# Reading nanobody side chains against a bacterial chemotaxis protein

The target, a bacterial chemotaxis protein or one domain of it: MKEFIEYLTRQIDAGRDDIMALEKDGRQDDADFAKVRTNIYEVCRTVTNALKDRPNAGAGAVKAQLERFRTAWQAALDKAREHGDARNIVVEETKLAALADVAAHFPEADR

The starting nanobody: QVQLQESGGGLVQAGGSLRLSCAASGSTFSDDWWTWYRQAPGKQREWVATMFGDGEAEYASSVEGRFTLSRDNAKNTVYLQMNSLKPEDTAVYYCNLLKDENLYWGQGTQVTVSS

The predicted pose of the binder on its target:
């Protein structure tokens, strides 16, 4: 879990720097999407920190919570597509892409 | 739509106590998770403590035994009781709420611990 939390922290720091640069360039829409992405790493770090030390929790509990996020955000994306809500389509796609990256770095028992 | 308001920060001498509050406007559920983070100048935001939906809490090792979470569901409010404060606890404290797979942040409240 330590390396995973460090990865999430690096992504948050990089995201903060990216947001600052985009805002300085007047690219507010791009900055808003970078904020969405960075928040996903924040949420995942919160869940990991909160669950890692909880009795009878750990990597399995973190993974289960990440799957609940994926399911909820997929449903939100489906709804945005149904209503033709172009901005929310990008927002939810951004969330799911960031979560996929988080999942790809999640520690596995074997490799 | 949830808005969070932190309060109770201030200046206190080392060894003192403060109680922070985080009140939510709008509906909350017992399933929601309440988290406190803190950020000292020039540092990364640090996880402090989380209260789960079942009313149990977990704390960062740096604050365990000194800080206590509690909540009042009727007021949609969580409290962070901070005892035995140290200069290292000086930071802006942020409340957040994980509700329905969404994360909501407060604006923060300043805590300053002088020696």
């Amino acid at each position: 879990m330590k390396e995973f939390i460090e990865y999430l922290t690096r992504q948050i720091d990089a995201g903060r720097d990216d947001i600052m640069a985009l805002e300085k360039d007047g690219r507010q829409d791009d900055a808003d999407f970078a904020k969405v992405r960075t928040n996903i790493y924040e949420v995942c770090r919160t869940v990991t920190n909160a669950l890692k030390d909880r009795p009878n929790a750990g990597a399995g509990a973190v993974k289960a919570q990440l799957e609940r996020f994926r399911t909820a955000w997929q449903a939100a994306l489906d709804k945005a597509r149904e209503h033709g809500d172009a901005r929310n389509i990008v927002v939810e796609e951004t969330k799911l892409a960031a979560l996929a990256d988080v999942a790809a770095h999640f520690p596995e028992a074997d490799r | 739509q949830v808005q969070l308001q932190e309060s109770g920060g201030g200046l206190v001498q080392a060894g003192g106590s403060l109680r922070l509050s985080c009140a939510a406007s709008g509906s909350t559920f017992s399933d929601d998770w309440w988290t406190w983070y803190r950020q000292a100048p020039g540092k990364q935001r640090e996880w402090v403590a989380t209260m789960f939906g079942d009313g149990e809490a977990e704390y960062a090792s740096s604050v365990e035994g000194r800080f206590t979470l509690s909540r009042d569901n009727a007021k949609n409010t969580v409290y962070l009781q901070m005892n035995s404060l140290k200069p290292e606890d000086t930071a802006v404290y942020y409340c957040n709420l994980l509700k329905d797979e969404n994360l909501y942040w407060g604006q923060g409240t300043q805590v300053t611990v002088s020696s």

The site is mostly helical. It includes a nonpolar patch (the target's Val43, Val47, Ala50 and Leu51), the aromatic Phe69 and Trp73, and a loop carrying Arg54 and Pro55. Every structure and outcome here is computed, and none is measured.

Each design makes swaps in the reference, the best nanobody so far. Numbering is sequential along each chain rather than by an antibody scheme.

## Design 1

Q: What happens with leucine in place of Phe52 (CDR2) and proline in place of Leu98 (CDR3)?

A: The design ranks lower. Phe52 touches the target's Ala50, Leu51 and Arg54, while leucine reaches only Arg54. Proline adds target Val43, but the pose shifts and the binder's Glu101 leaves target Phe69 and Ala72. Either swap could be responsible.

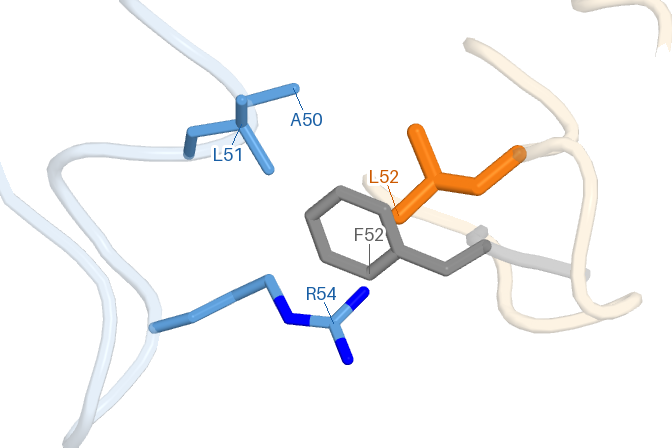
Leucine in place of Phe52 near Ala50, Leu51 and Arg54, with the old side chain gray, the new one orange and target residues blue. The close-ups each come from a single predicted structure, whose polar contacts are dashed; some don't hold up in repeat predictions, and the text doesn't count them.

## Design 2

Q: How does histidine in place of Trp33 (CDR1) fare alongside leucine in place of Phe52?

A: Predicted affinity falls sharply. The original rings cover the target's Val47, Ala50 and Leu51, and both replacements are smaller. No reliable pose emerges, so lost nonpolar cover is only a plausible cause.

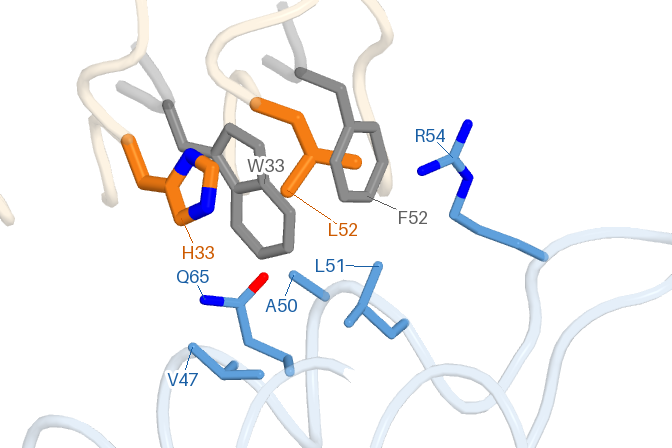
Histidine in place of Trp33 and leucine in place of Phe52, with target Val47, Ala50, Leu51 and Arg54.

## Design 3

Q: What about asparagine in place of Glu58 (CDR2)?

A: The ranking is about level, and the reference stays. Like glutamate, asparagine lies against the target's Arg54. It adds a hydrogen bond to the backbone of target Ala50, with no evident benefit.

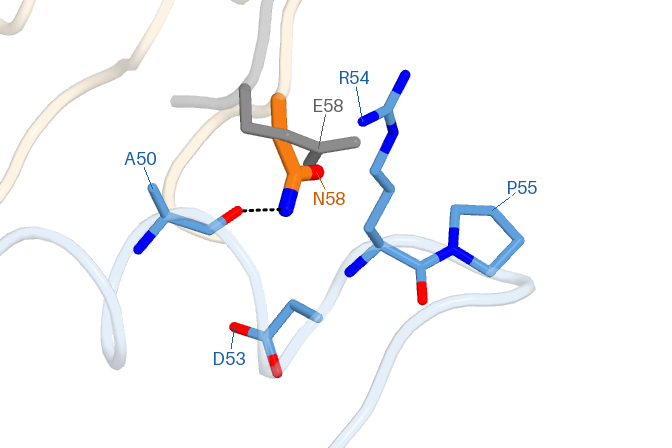
Asparagine in place of Glu58, near target Ala50 and Arg54.

## Design 4

Q: What follows from phenylalanine in place of Trp33 with methionine in place of Glu58?

A: The calculation strongly disfavors the pair. Trp33 spans the target's Val47, Leu51 and Gln65, which a smaller ring may not manage. With no dependable pose and position 58 also changed, the cause stays uncertain.

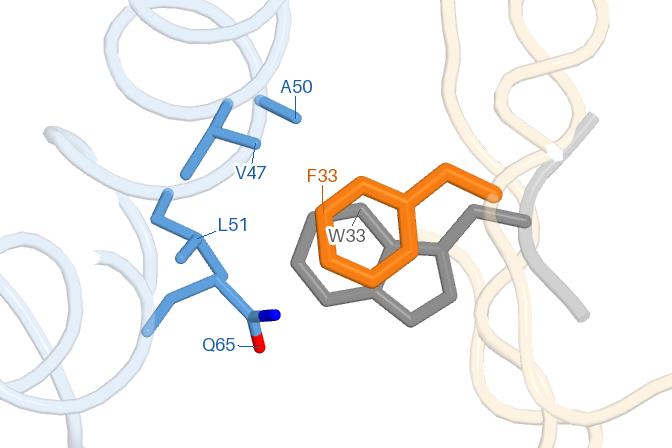
Phenylalanine in place of Trp33, beside target Val47, Leu51 and Gln65.

## Design 5

Q: Suppose we have histidine in place of Glu58 and serine in place of Glu101 (CDR3)?

A: Predicted affinity decreases. Histidine still meets the target's Arg54. Serine keeps target Phe69 and a backbone hydrogen bond to Trp73, trading contact with Ala72 for Trp73. These modest changes do not explain the drop.

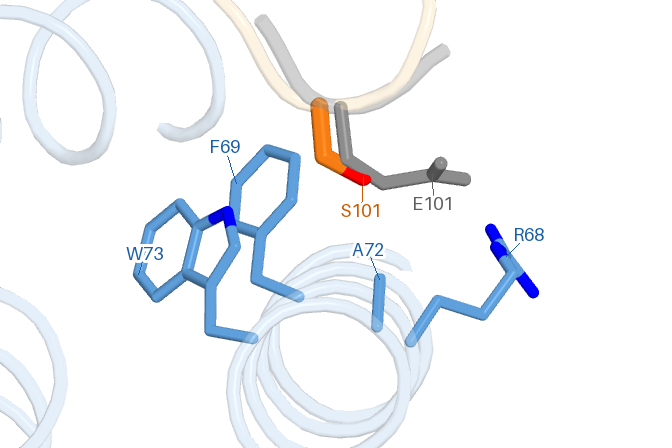
Serine in place of Glu101, near target Phe69, Ala72 and Trp73.

## Design 6

Q: What does alanine in place of Glu58 do?

A: Predicted affinity rises greatly, and this becomes the reference. Alanine touches the target's Asp53 as well as Arg54. The binder's Trp47 also reaches Asp53, and its Glu56 gains a salt bridge to Arg54 and contact with Pro55. A small, neutral side chain probably lets the target loop settle closer.

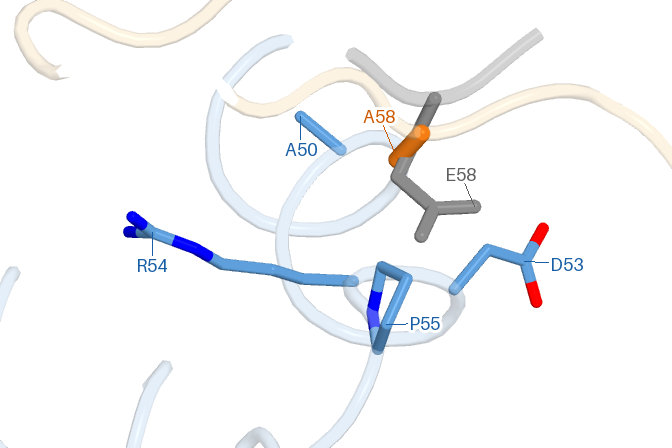
Alanine in place of Glu58, by target Asp53, Arg54 and Pro55.

## Design 7

Q: And threonine in place of Leu103 (CDR3)?

A: The design ranks far lower. Leucine rests on the target's Glu42 and Val43, whereas the shorter threonine keeps only Val43. The binder's CDR2 also loses target Asp53 and Pro55, suggesting a looser fit overall.

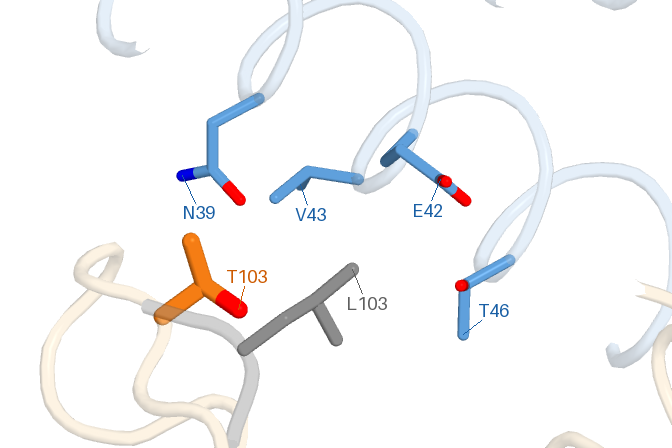
Threonine in place of Leu103, near target Glu42 and Val43.

## Design 8

Q: What changes with aspartate in place of Glu56 (CDR2)?

A: By the model, binding is less likely. The salt bridge to the target's Arg54 survives, but packing against Arg54 and Pro55 disappears. Glutamate's extra carbon seems to matter beyond the charge it carries.

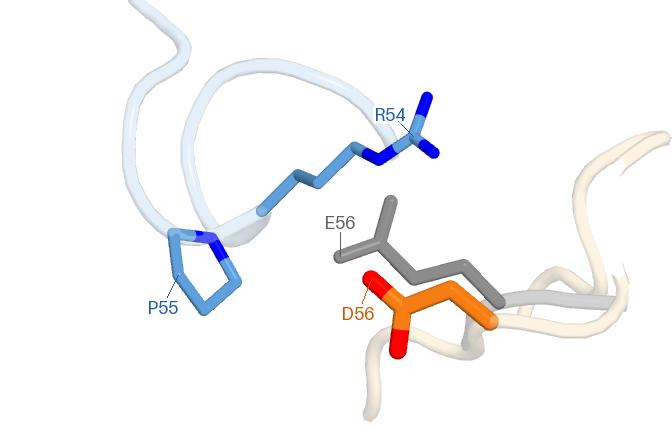
Aspartate in place of Glu56, with target Arg54 and Pro55.

## Design 9

Q: How does arginine in place of Ala58 compare?

A: Predicted affinity drops steeply. Arginine adds a hydrogen bond to the backbone of the target's Asp53, but the binder's Trp47 loses Asp53 and its Glu56 loses Pro55. Bulk and positive charge beside target Arg54 may push the loop away.

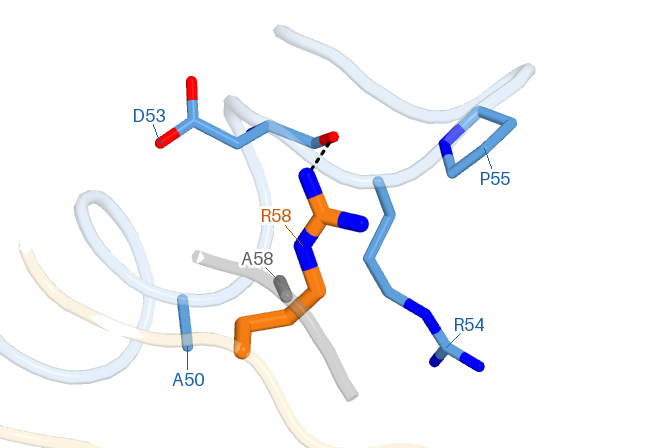
Arginine in place of Ala58, near target Asp53, Arg54 and Pro55.

## Design 10

Q: What is the effect of tryptophan in place of Phe52?

A: It is heavily disfavored by the calculation. The new ring meets the same target residues, Ala50, Leu51 and Arg54. However, the binder's Trp47 loses Ala50 and Asp53, and its Asp54 loses a salt bridge to Arg54. The larger ring appears to displace its neighbors.

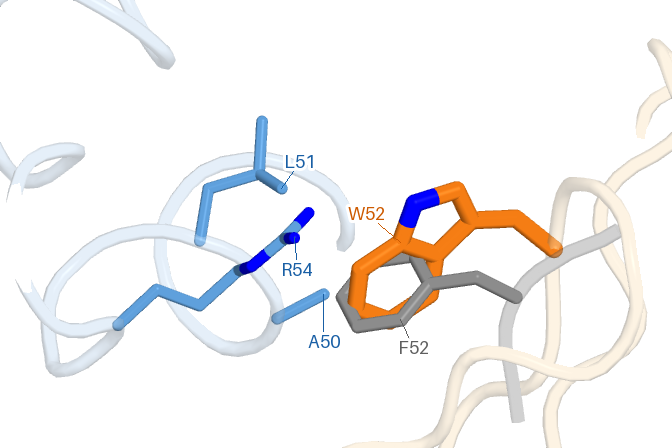
Tryptophan in place of Phe52, beside target Ala50, Leu51 and Arg54.

## Design 11

Q: Where does tyrosine in place of Glu101 rank?

A: It ranks lower. Tyrosine keeps the target's Phe69 and Trp73 and adds Ala72, while the binder's Glu56 loses target Pro55. The local contacts offer no clear reason for the decline.

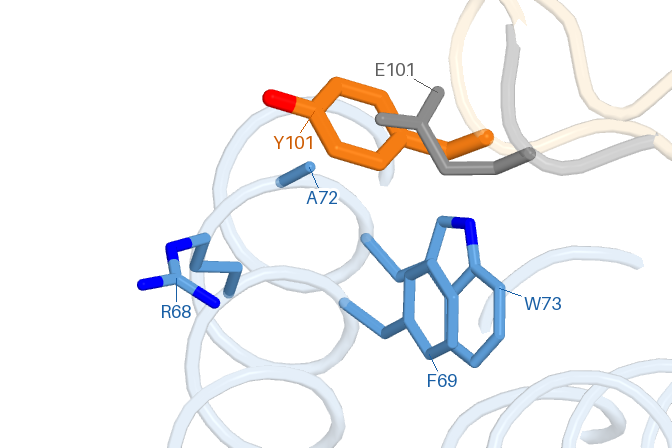
Tyrosine in place of Glu101, near target Phe69, Ala72 and Trp73.

## Design 12

Q: What comes of leucine in place of Phe52 with proline in place of Ala58?

A: The pair is much less likely to bind, by the model. Leucine loses the target's Ala50, and proline trades Asp53 and Arg54 for Ala50. The binder's Trp47 and Glu56 shed contacts too. The fit around the target loop seems to weaken, though neither swap is tested alone.

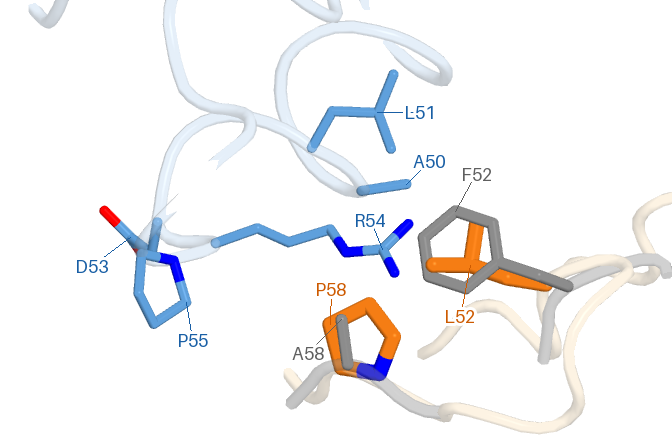
Leucine in place of Phe52 and proline in place of Ala58, with target Ala50, Asp53 and Arg54.

## Design 13

Q: What about methionine in place of Glu101 with threonine in place of Leu103?

A: Predicted affinity increases, and both swaps enter the reference. Methionine, flexible and nonpolar, adds the target's Ala72 to Phe69 and Trp73. Threonine gives up target Glu42, keeps Val43 and now hydrogen-bonds to Asn39, including through backbone. Since threonine alone ranks far lower in design 7, methionine either outweighs it or helps it sit differently.

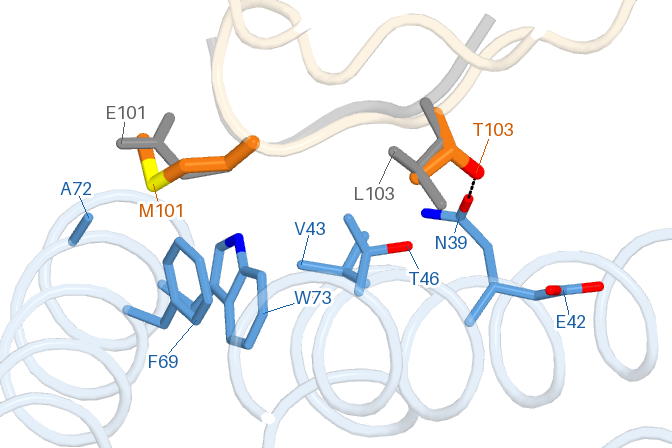
Methionine in place of Glu101 and threonine in place of Leu103, with target Asn39, Val43, Phe69, Ala72 and Trp73.

## Design 14

Q: How does glycine in place of Asn102 (CDR3) fare?

A: The calculation disfavors it. Both residues only graze the target's Asn39 and Val43. Yet the binder's Met101 loses Ala72, and its Thr103 loses the backbone hydrogen bond to Asn39. Glycine may leave CDR3 too flexible.

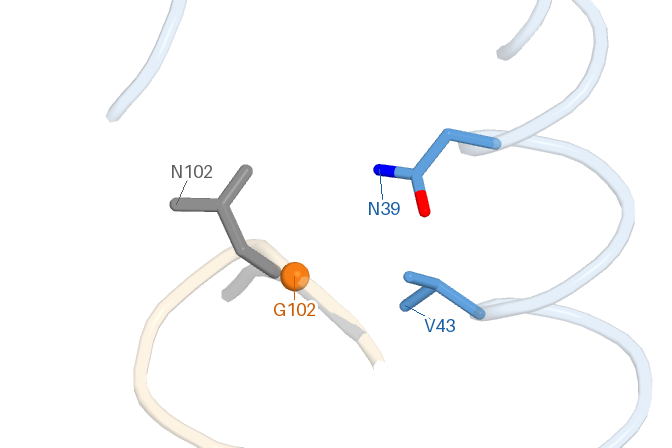
Glycine in place of Asn102, near target Asn39 and Val43.

## Design 15

Q: What happens with leucine in place of Thr35 (CDR1)?

A: The design ranks much lower. Thr35 sits against the target's Thr46, where a larger side chain may lack room. The model finds no trustworthy pose to confirm this.

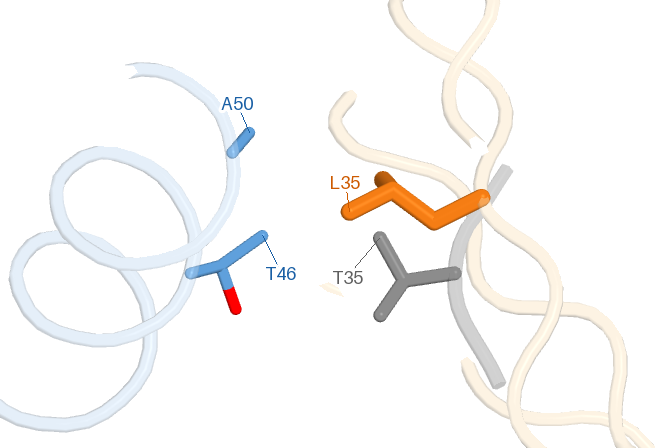
Leucine in place of Thr35, by target Thr46 and Ala50.

## Design 16

Q: What does tryptophan in place of Asn102 do?

A: Predicted affinity rises, making this the reference. Where asparagine hardly reaches the target, tryptophan lies against its Val36 and Asn39. The broad ring probably buries surface that was going unused.

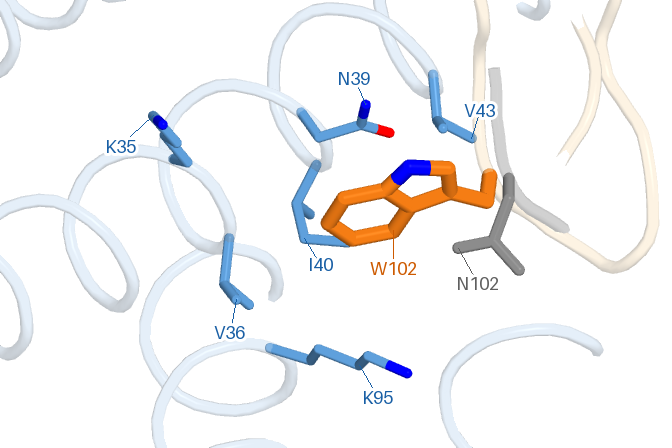
Tryptophan in place of Asn102, near target Val36, Asn39 and Val43.

## Design 17

Q: How does tyrosine in place of Trp33 compare?

A: Predicted affinity falls. Tyrosine keeps the target's Val47 and picks up Thr46 and Ala50, but loses Leu51. Tryptophan's wider ring seems to suit this patch better, despite touching fewer residues.

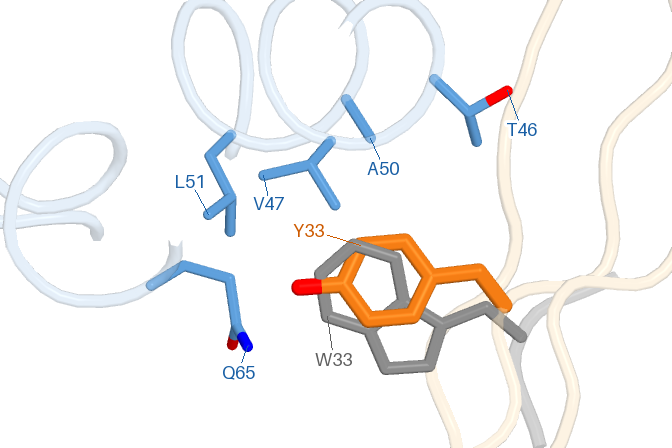
Tyrosine in place of Trp33, beside target Thr46, Val47, Ala50 and Leu51.

## The best design

Design 16, carrying Ala58, Met101, Trp102 and Thr103, ranks far above the start and has a confidently predicted interface.

Its sequence: QVQLQESGGGLVQAGGSLRLSCAASGSTFSDDWWTWYRQAPGKQREWVATMFGDGEAAYASSVEGRFTLSRDNAKNTVYLQMNSLKPEDTAVYYCNLLKDMWTYWGQGTQVTVSS

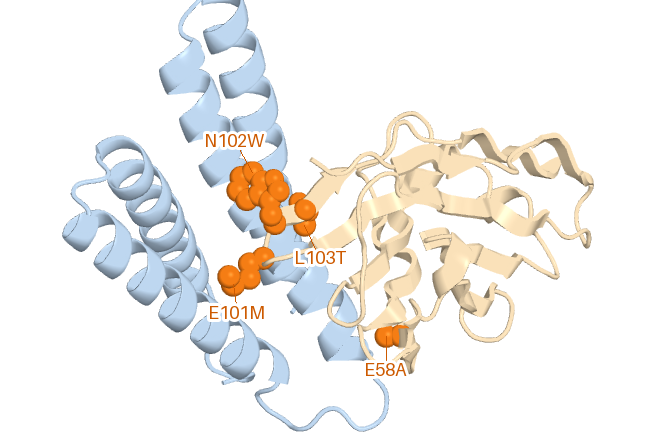
The final complex, with the target pale blue, the binder pale orange and side chains that differ from the start as orange spheres.

## What this target wants

Over the target's Val47, Ala50 and Leu51, the predictions favor the binder's Trp33 and Phe52, with compact Thr35 against target Thr46. At the target's Asp53–Pro55 loop, they favor a small alanine at binder position 58, which seems to leave room for Trp47, while Asp54 and Glu56 pair with target Arg54.

In CDR3, they favor methionine at 101 against the target's Phe69 and Trp73, together with threonine at 103 bonding to Asn39. A large aromatic at 102 extends the interface to target Val36.

The predictions argue against smaller rings at binder position 33, more bulk at 35 or 52, a shorter acid at 56, arginine at 58, tyrosine at 101, glycine at 102, and threonine at 103 as a lone swap.